# Edits to a minibinder against a Selenomonas HPt domain-containing protein

Our target is an HPt domain-containing protein from Selenomonas.

Target sequence: MEQLEIKQILSDAGTDYNKGLERFMGNVALYHKFLLKFLDDSSFAKFKESFAASDMEQAAKSVHTLKGTAGNLSLMSLFTAADEMVQALRVGKSSQETGPLAEQVEKVYNETCEAIRKTIK

Starting minibinder: MTKADRNAFTFIHFLKLAKDESKSPTDKRILKGLIDYAIENRLTLKQLIGAIREVAKNPELEDDTQHFLRFLADAAA

This is the structural model for those sequences.
């Protein structure tokens, strides 16, 4: 798959491709390898499990890690969704407020991962 | 420049970004030490990955920094 097509797929799903490639010093192959490796990152799964179990200490740690990884790869929609959850947990928001944020993290996570999977062709 | 040399250079760049962006004086110090060691000893990509993985075990690092270093080392494998 050509680099321009990969950039479009990822950008449509909220990745700032040019910023991410700049952080990788223009090393396209390595940037794409790291994007593929993100599919194996466990931070979202740990967040989802902890949040469902009401283990908010572990949930906050996990989503903070997810935010950091997303930021490093310039997965900006995911970074933003994760950051909103980090802030809500930090100030102790209720489940009525945090539930929809968790759903948004999952939605954006799935969209981001689906876009990355499409680039493998 | 070989692909491995380019990747090693890119990894050192990432370590410098992580050091510069960190708010933790301890993380900054540990990352600087790793960067300096890698440059001074002209580590190959494989040696650098190994060094990154060992530094990631340092409990003095913030959890997010440990996770990121492991992510770097695993992605390069």
């Amino acid at each position: 798959m050509e680099q321009l097509e990969i950039k479009q797929i990822l950008s449509d799903a909220g990745t700032d491709y040019n910023k991410g490639l700049e952080r990788f010093m223009g090393n396209v192959a390595l940037y794409h390898k790291f994007l593929l490796k993100f599919l194996d990152d466990s931070s979202f799964a740990k967040f989802k499990e902890s949040f469902a179990a009401s283990d908010m200490e572990q949930a906050a740690k996990s989503v903070h890690t997810l935010k950091g990884t997303a930021g490093n790869l310039s997965l900006m929609s995911l970074f933003t969704a994760a950051d909103e959850m980090v802030q809500a947990l930090r100030v102790g928001k209720s489940s009525q407020e945090t539930g929809p944020l968790a759903e948004q993290v999952e939605k954006v996570y799935n969209e981001t991962c689906e876009a990355i999977r499409k680039t493998i062709k | 420049m070989t692909k491995a040399d380019r990747n090693a250079f890119t990894f050192i760049h990432f370590l410098k970004l992580a050091k510069d962006e960190s708010k933790s004086p301890t993380d900054k110090r540990i990352l600087k030490g790793l960067i300096d060691y890698a440059i001074e000893n002209r580590l190959t990509l494989k040696q650098l990955i190994g060094a990154i993985r060992e530094v990631a075990k340092n409990p003095e690092l913030e959890d997010d920094t440990q996770h990121f270093l492991r992510f770097l080392a695993d992605a390069a494998a």

Every structure and binding outcome here comes from computation, and none has been measured.

## Leu72→Pro

Under the binder edit Leu72→Pro, predicted binding is far worse. Leu72, in helix 4, rests against target Phe34, and with proline the binder can no longer be placed reliably. Proline lacks the backbone NH that a helix uses for hydrogen bonding, so it probably distorts helix 4. The starting design remains our template, the best so far and the one we edit next.

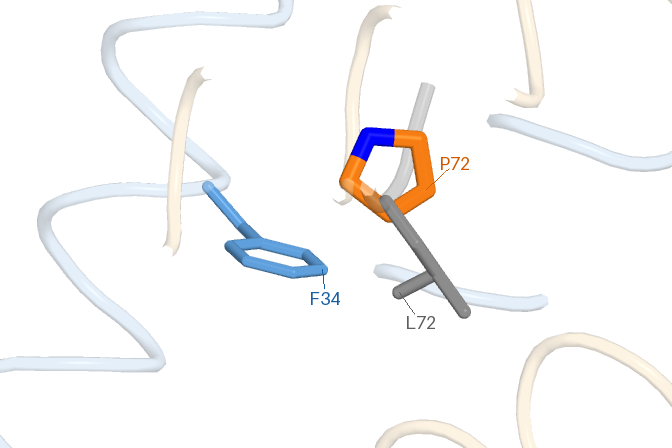
Leu72→Pro, with the old side chain in gray, the new one in orange and target Phe34 in blue. The close-ups each come from a single predicted structure, whose polar contacts are dashed; the text goes by what most predictions agree on, which may be fewer bonds.

## Phe68→Trp

For Phe68→Trp, the direction of predicted binding is upward. Phenylalanine at this helix 4 position leans on target Asn72. Tryptophan keeps that contact and also reaches target Phe34 and Leu73, while binder Asp64 settles against target His64. The larger ring plausibly covers more of a hydrophobic patch. This variant becomes the template.

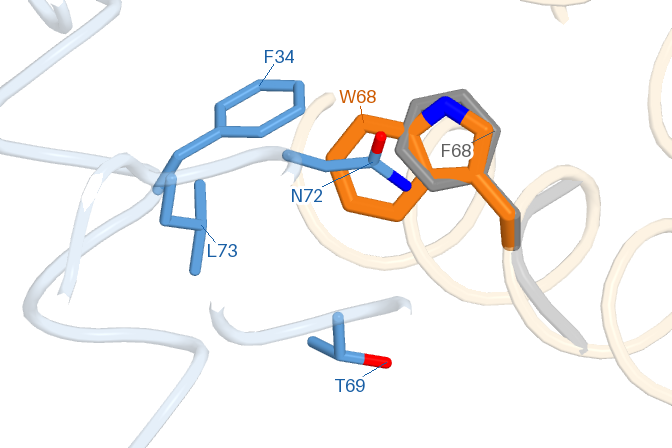
Phe68→Trp with target Phe34, Thr69, Asn72 and Leu73.

## Phe71→Tyr

Phe71→Tyr has essentially no effect on modelled binding. Phe71, in helix 4, nestles among target Phe34, Lys37, Phe38, Thr69 and Leu73. Tyrosine adds hydrogen bonds to the target backbone at Phe34 and Phe38, and trades the Leu73 contact for Asp41. Those bonds may only repay the cost of taking a hydroxyl out of water. We keep phenylalanine.

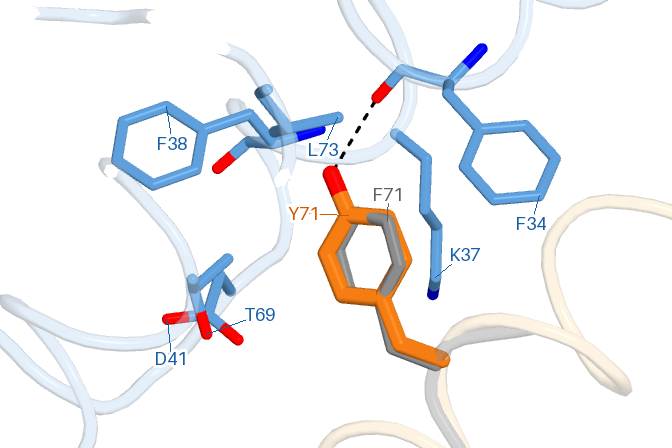
Phe71→Tyr among target Phe34, Lys37, Phe38, Asp41, Thr69 and Leu73.

## Phe9→Tyr

Following Phe9→Tyr, we expect the target to be bound about as well as by the template. Either ring at this helix 1 position only grazes target Met25, so the hydroxyl seems to have little to work with. The template stays.

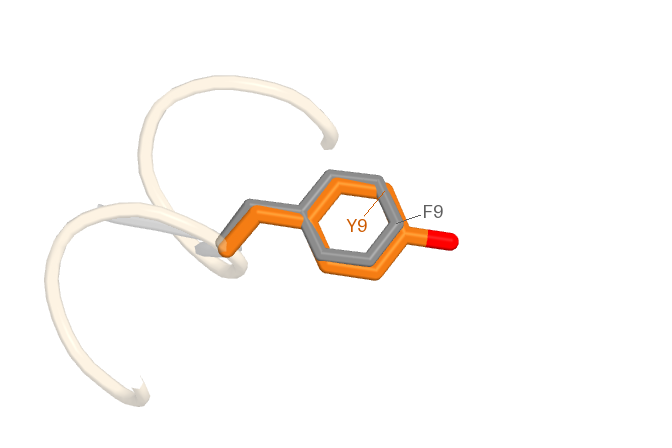
Phe9→Tyr, with no target residue near enough to be drawn.

## Asp74→Glu

The binder with Asp74→Glu is predicted to bind about as avidly as the template. Asp74, in helix 4, hardly reaches target Lys37, whereas the longer glutamate forms a salt bridge with it. Water competes for such charges, which may be why the bridge adds so little. We keep aspartate.

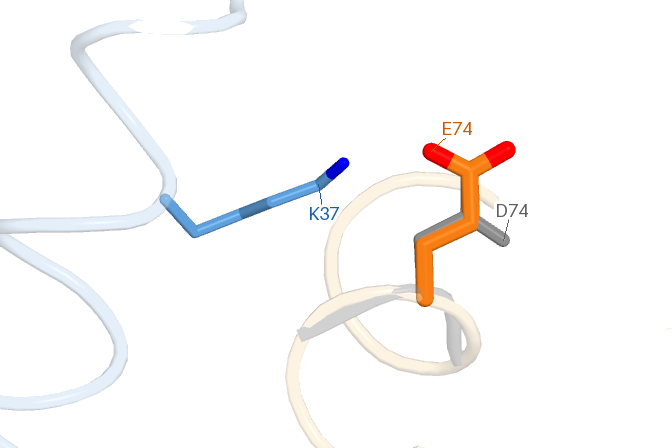
Asp74→Glu beside target Lys37.

## Leu17→Gly

Under Leu17→Gly, computed binding is worse. Leu17, in helix 1, lies against target Arg23, and glycine makes no lasting contact. Elsewhere, the backbone of binder Ala76 gains a hydrogen bond to target Lys33, and binder Asp64 loses its packing against target His64. Removing a well-fitted side chain is the likely cost, and glycine may also loosen the helix. Leucine stays.

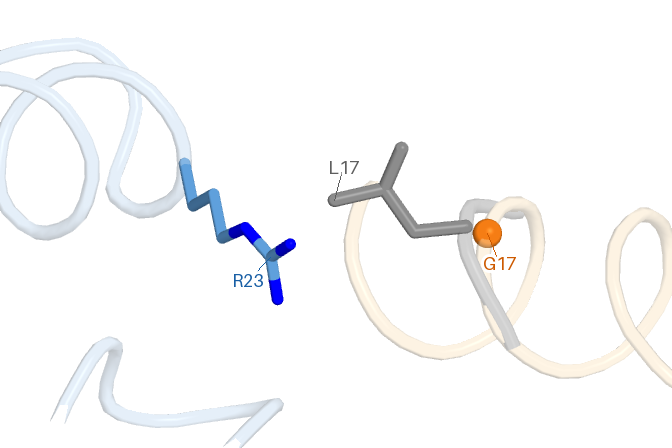
Leu17→Gly beside target Arg23.

## Trp68→His

For Trp68→His, predicted binding heads steeply downward. Histidine gives up target Phe34, Asn72 and Leu73 to sit against target Gly68 and Thr69, hydrogen bonding to the latter's side chain and backbone. Binder Phe14 also exchanges target Arg23 for Asn72. Apparently these polar bonds cannot replace tryptophan's broad hydrophobic contact, so the template stands.

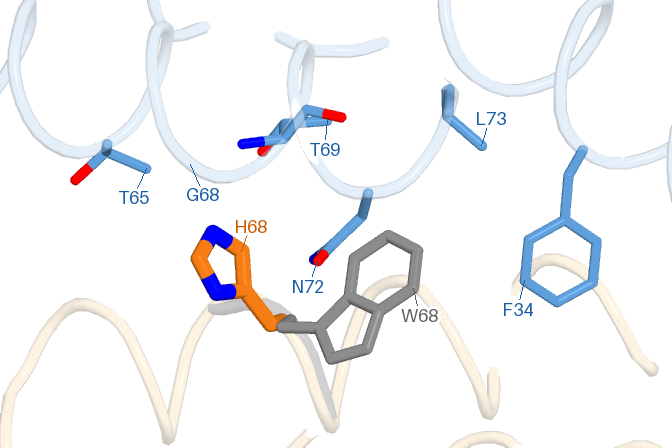
Trp68→His with target Phe34, Thr65, Gly68, Thr69, Asn72 and Leu73.

## Phe9→Asn

Phe9→Asn comes out about neutral for predicted binding. The small, polar asparagine brushes target Met25 as lightly as phenylalanine does. Together with the tyrosine variant, this suggests that the interface asks little of position 9. We leave it as it is.

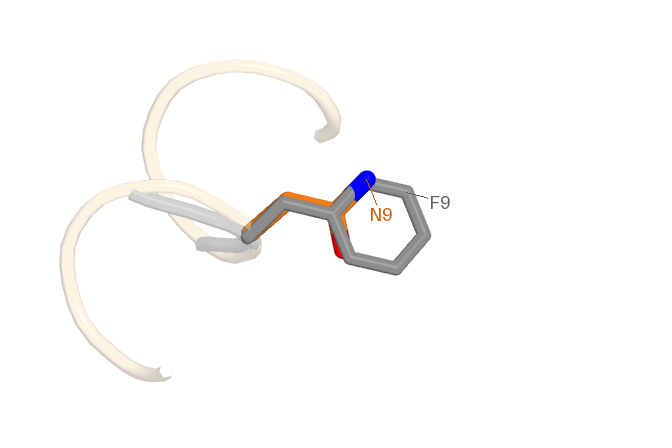
Phe9→Asn, with no target residue close enough to appear.

## Glu21→Tyr

Following Glu21→Tyr, the target is expected to be bound less well than by the template. Glu21, in helix 1, forms a salt bridge with target Arg23, while tyrosine finds no stable partner. This charge pair seems to matter, unlike the one added at binder position 74. We keep glutamate.

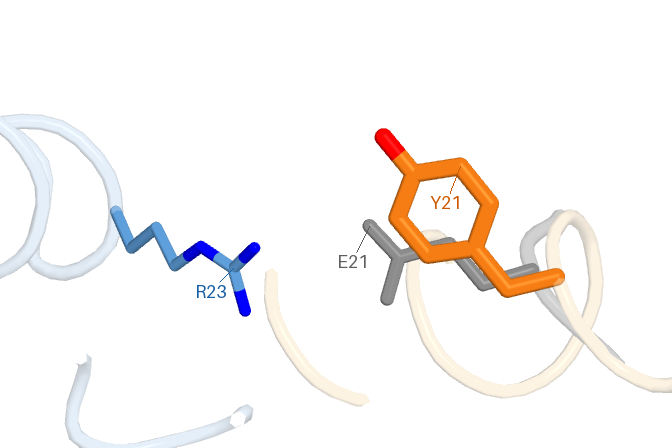
Glu21→Tyr near target Arg23.

## Leu17→Lys

The binder with Leu17→Lys is predicted to bind less avidly than the template. Where leucine offers target Arg23 a nonpolar surface, lysine brings a positive charge close to another. Repulsion probably compounds the loss of leucine's fit, and we set this edit aside.

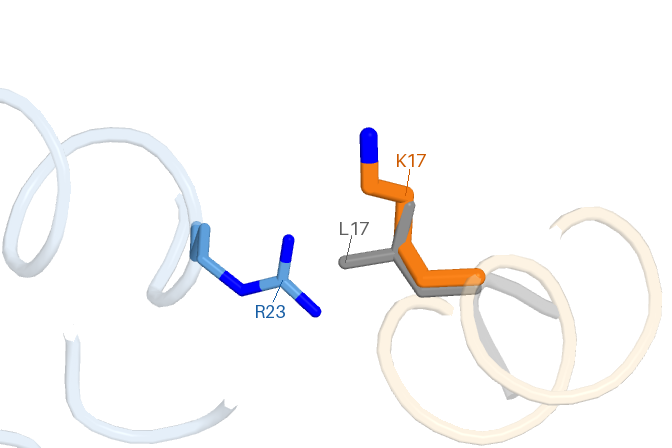
Leu17→Lys next to target Arg23.

## Asp74→Leu

Under Asp74→Leu, modelled binding is largely unaffected. Leucine, like aspartate, only skims target Lys37. Binder Asp64 loses its hydrogen bonds to target His64 and Thr65 without evident cost. Position 74 appears not to need a charge, and the template is unchanged.

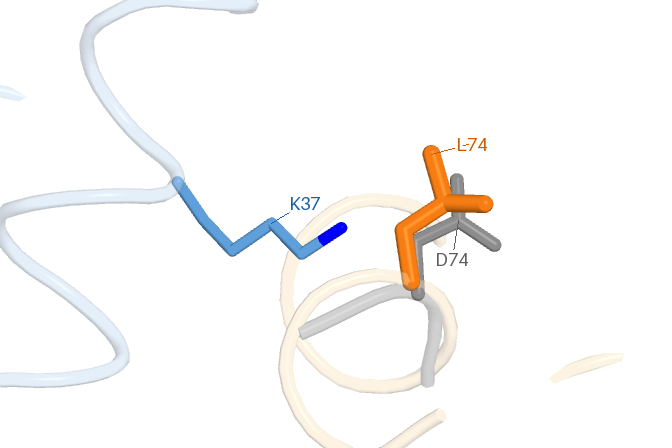
Asp74→Leu beside target Lys37.

## Leu72→Ile

With Leu72→Ile, predicted binding moves upward. Both isomers sit against target Phe34, but binder Phe14 now touches that ring too and lets go of target Arg23. Isoleucine branches nearer the backbone and may let the hydrophobic side chains fit together better, though its own contacts do not explain the gain. The new template carries Trp68 and Ile72.

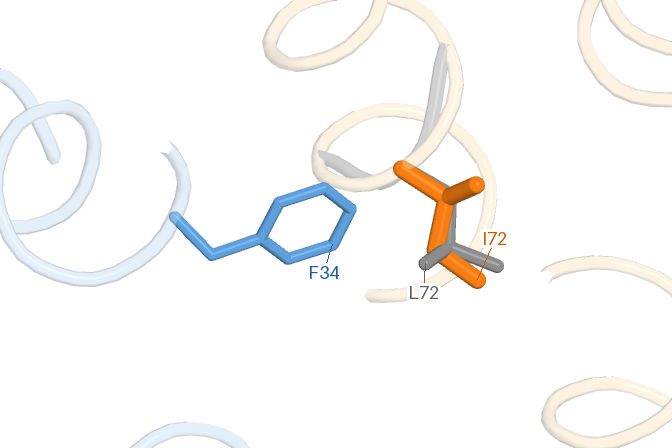
Leu72→Ile against target Phe34.

## Leu17→Phe

Leu17→Phe is unfavorable for computed binding. The ring still meets target Arg23, but binder Thr10 loses its hydrogen bond to target Asn27. Perhaps the extra bulk shifts helix 1. With glycine and lysine also falling short, both leucine's size and its nonpolar character seem to count, and we retain it.

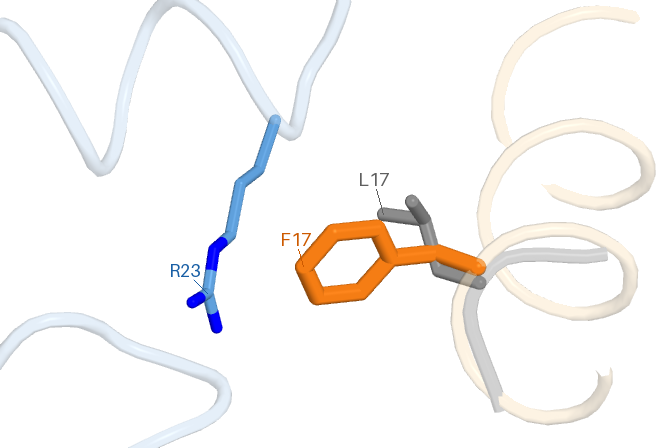
Leu17→Phe against target Arg23.

## Ala76→Gln

Following Ala76→Gln, we expect the target to be held about as well as by the template. Ala76, at the end of helix 4, makes glancing contact with target Lys33, and glutamine merely brushes that residue and target Leu30. Binder His13 gains a hydrogen bond to the backbone of target Arg23, with no apparent benefit. Alanine stays.

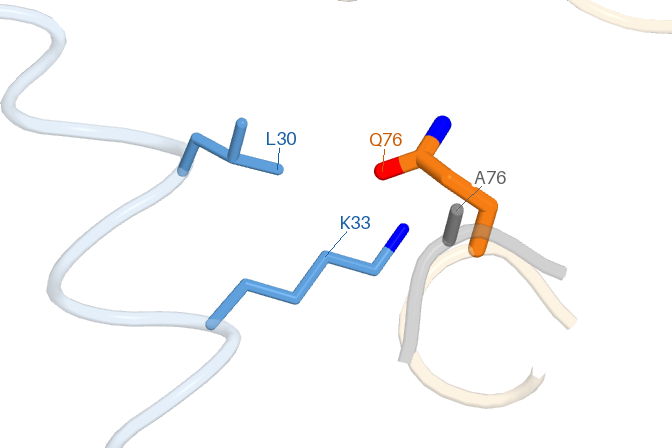
Ala76→Gln near target Leu30 and Lys33.

## Ala76→Lys

The binder with Ala76→Lys is modelled as binding about as avidly as the template. Lysine scarcely meets target Lys33, and binder Ala75 loses contact with target Lys37. A like charge is probably tolerated here because it can point into water. We again keep alanine.

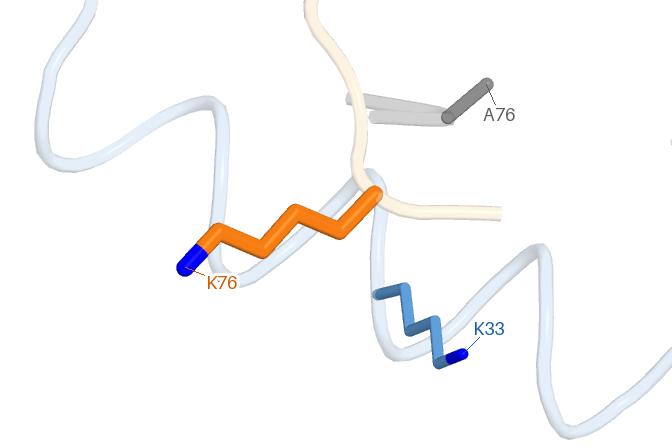
Ala76→Lys near target Lys33.

## Trp68→Met

Under Trp68→Met, predicted binding is worse. Methionine loses target Phe34 and Leu73 and only grazes target Asn72, while binder Phe14 swaps its Phe34 contact for Asn72. A flexible hydrophobic chain seems unable to cover the same surface as tryptophan's rings. The template holds.

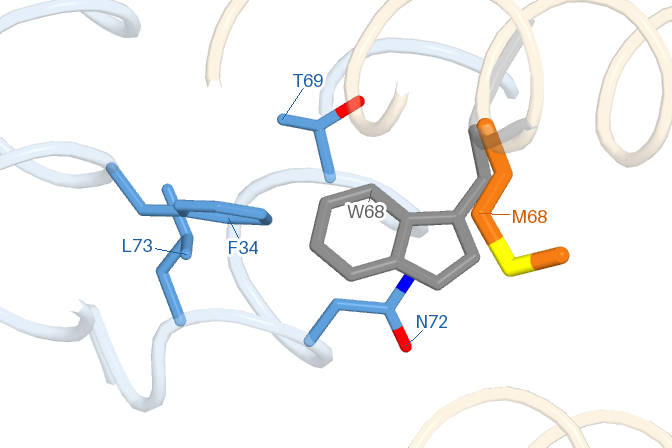
Trp68→Met with target Phe34, Thr69, Asn72 and Leu73.

## Trp68→Leu

For Trp68→Leu, the direction of computed binding is downward. Leucine retains only target Asn72, and binder Phe14 again leaves target Phe34 for Asn72. Of the residues tried here, only tryptophan engages target Phe34 and Leu73, which likely explains its lead. We keep it.

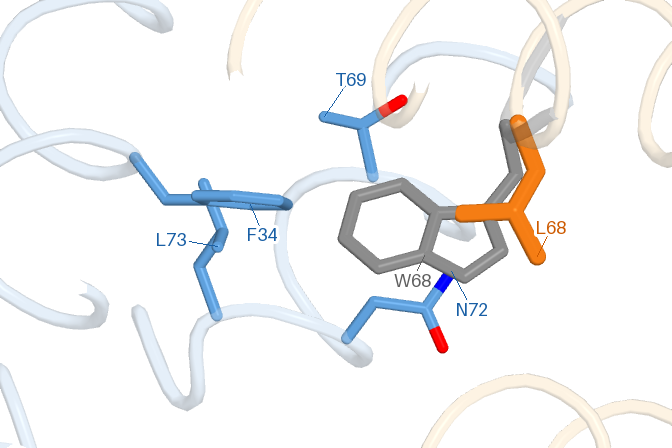
Trp68→Leu with target Phe34, Thr69, Asn72 and Leu73.

## Phe14→Leu

Phe14→Leu is favorable for predicted binding. Both residues at this helix 1 position press against target Phe24 and Phe34, and binder Arg6 gains contact with target Asn27. The smaller leucine may fit more easily beside the target's rings, but with its partners unchanged, the contacts leave the reason open. This variant becomes the template.

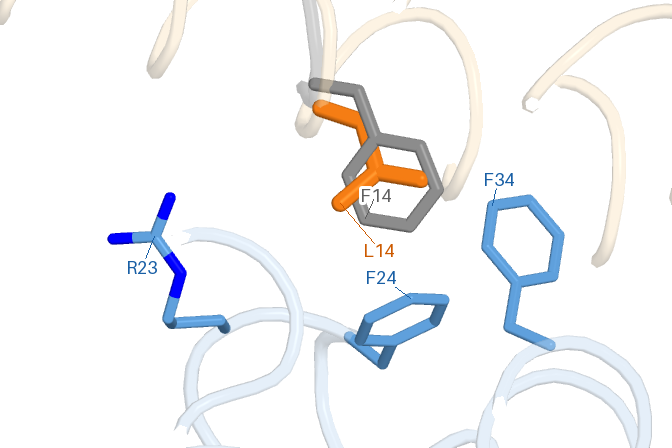
Phe14→Leu with target Arg23, Phe24 and Phe34.

## Asp64→Ser

Following Asp64→Ser, the target is predicted to be bound about as well as by the template. Asp64, in helix 4, lies against target His64 and Thr65 and hydrogen bonds to both, whereas serine hardly reaches them. As the Asp74→Leu variant also suggests, these bonds seem to contribute little. We retain aspartate.

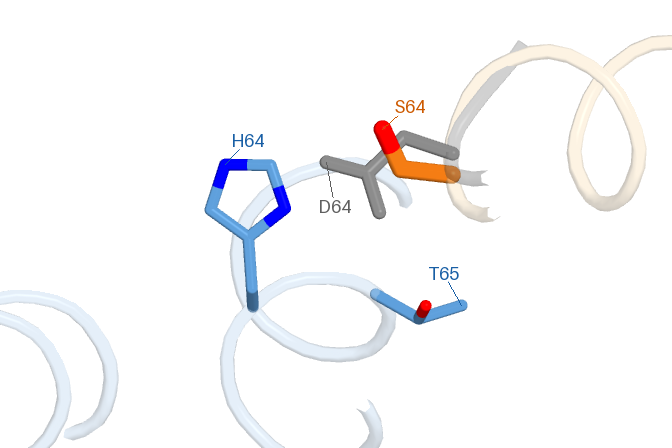
Binder edit Asp64→Ser beside target His64 and Thr65.

## Phe14→Leu/Phe68→Trp/Leu72→Ile

The top-ranked design carries Phe14→Leu/Phe68→Trp/Leu72→Ile. It is predicted to bind far better than the start, with a confidently modelled interface.

Its sequence: MTKADRNAFTFIHLLKLAKDESKSPTDKRILKGLIDYAIENRLTLKQLIGAIREVAKNPELEDDTQHWLRFIADAAA

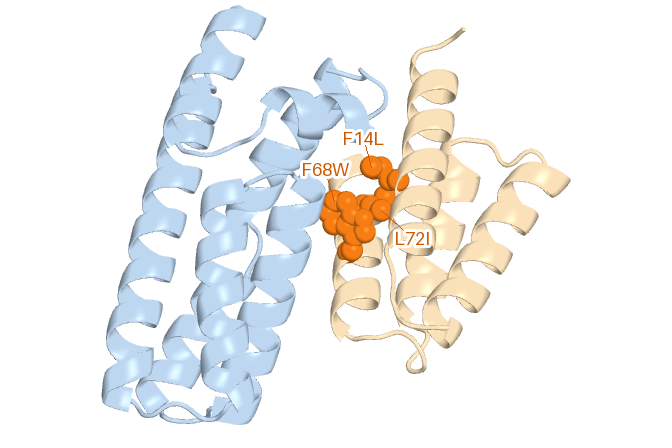
The whole complex, with the target in pale blue, the binder in pale orange and the side chains that differ from the start as orange spheres.

So what does this target want? The predictions favor close hydrophobic packing around its Phe34, supplied by binder helices 1 and 4. That means tryptophan's large ring at 68, isoleucine at 72 and leucine at 14, alongside phenylalanine or tyrosine at 71. Binder Phe11 and Ala75 also contact this patch, and Arg6, Asn7 and Thr10 hydrogen bond to the target's Gly26–Asn27 loop, though no variant tests them.

At target Arg23, the predictions favor leucine at binder position 17 and a negative charge at 21. Binder positions 9, 64, 74 and 76 tolerate the edits tried, and an extra hydrogen bond or salt bridge is no guarantee of a gain. The predictions steer us away from proline at 72, smaller side chains at 68, glycine, lysine or phenylalanine at 17, and giving up the salt bridge at 21.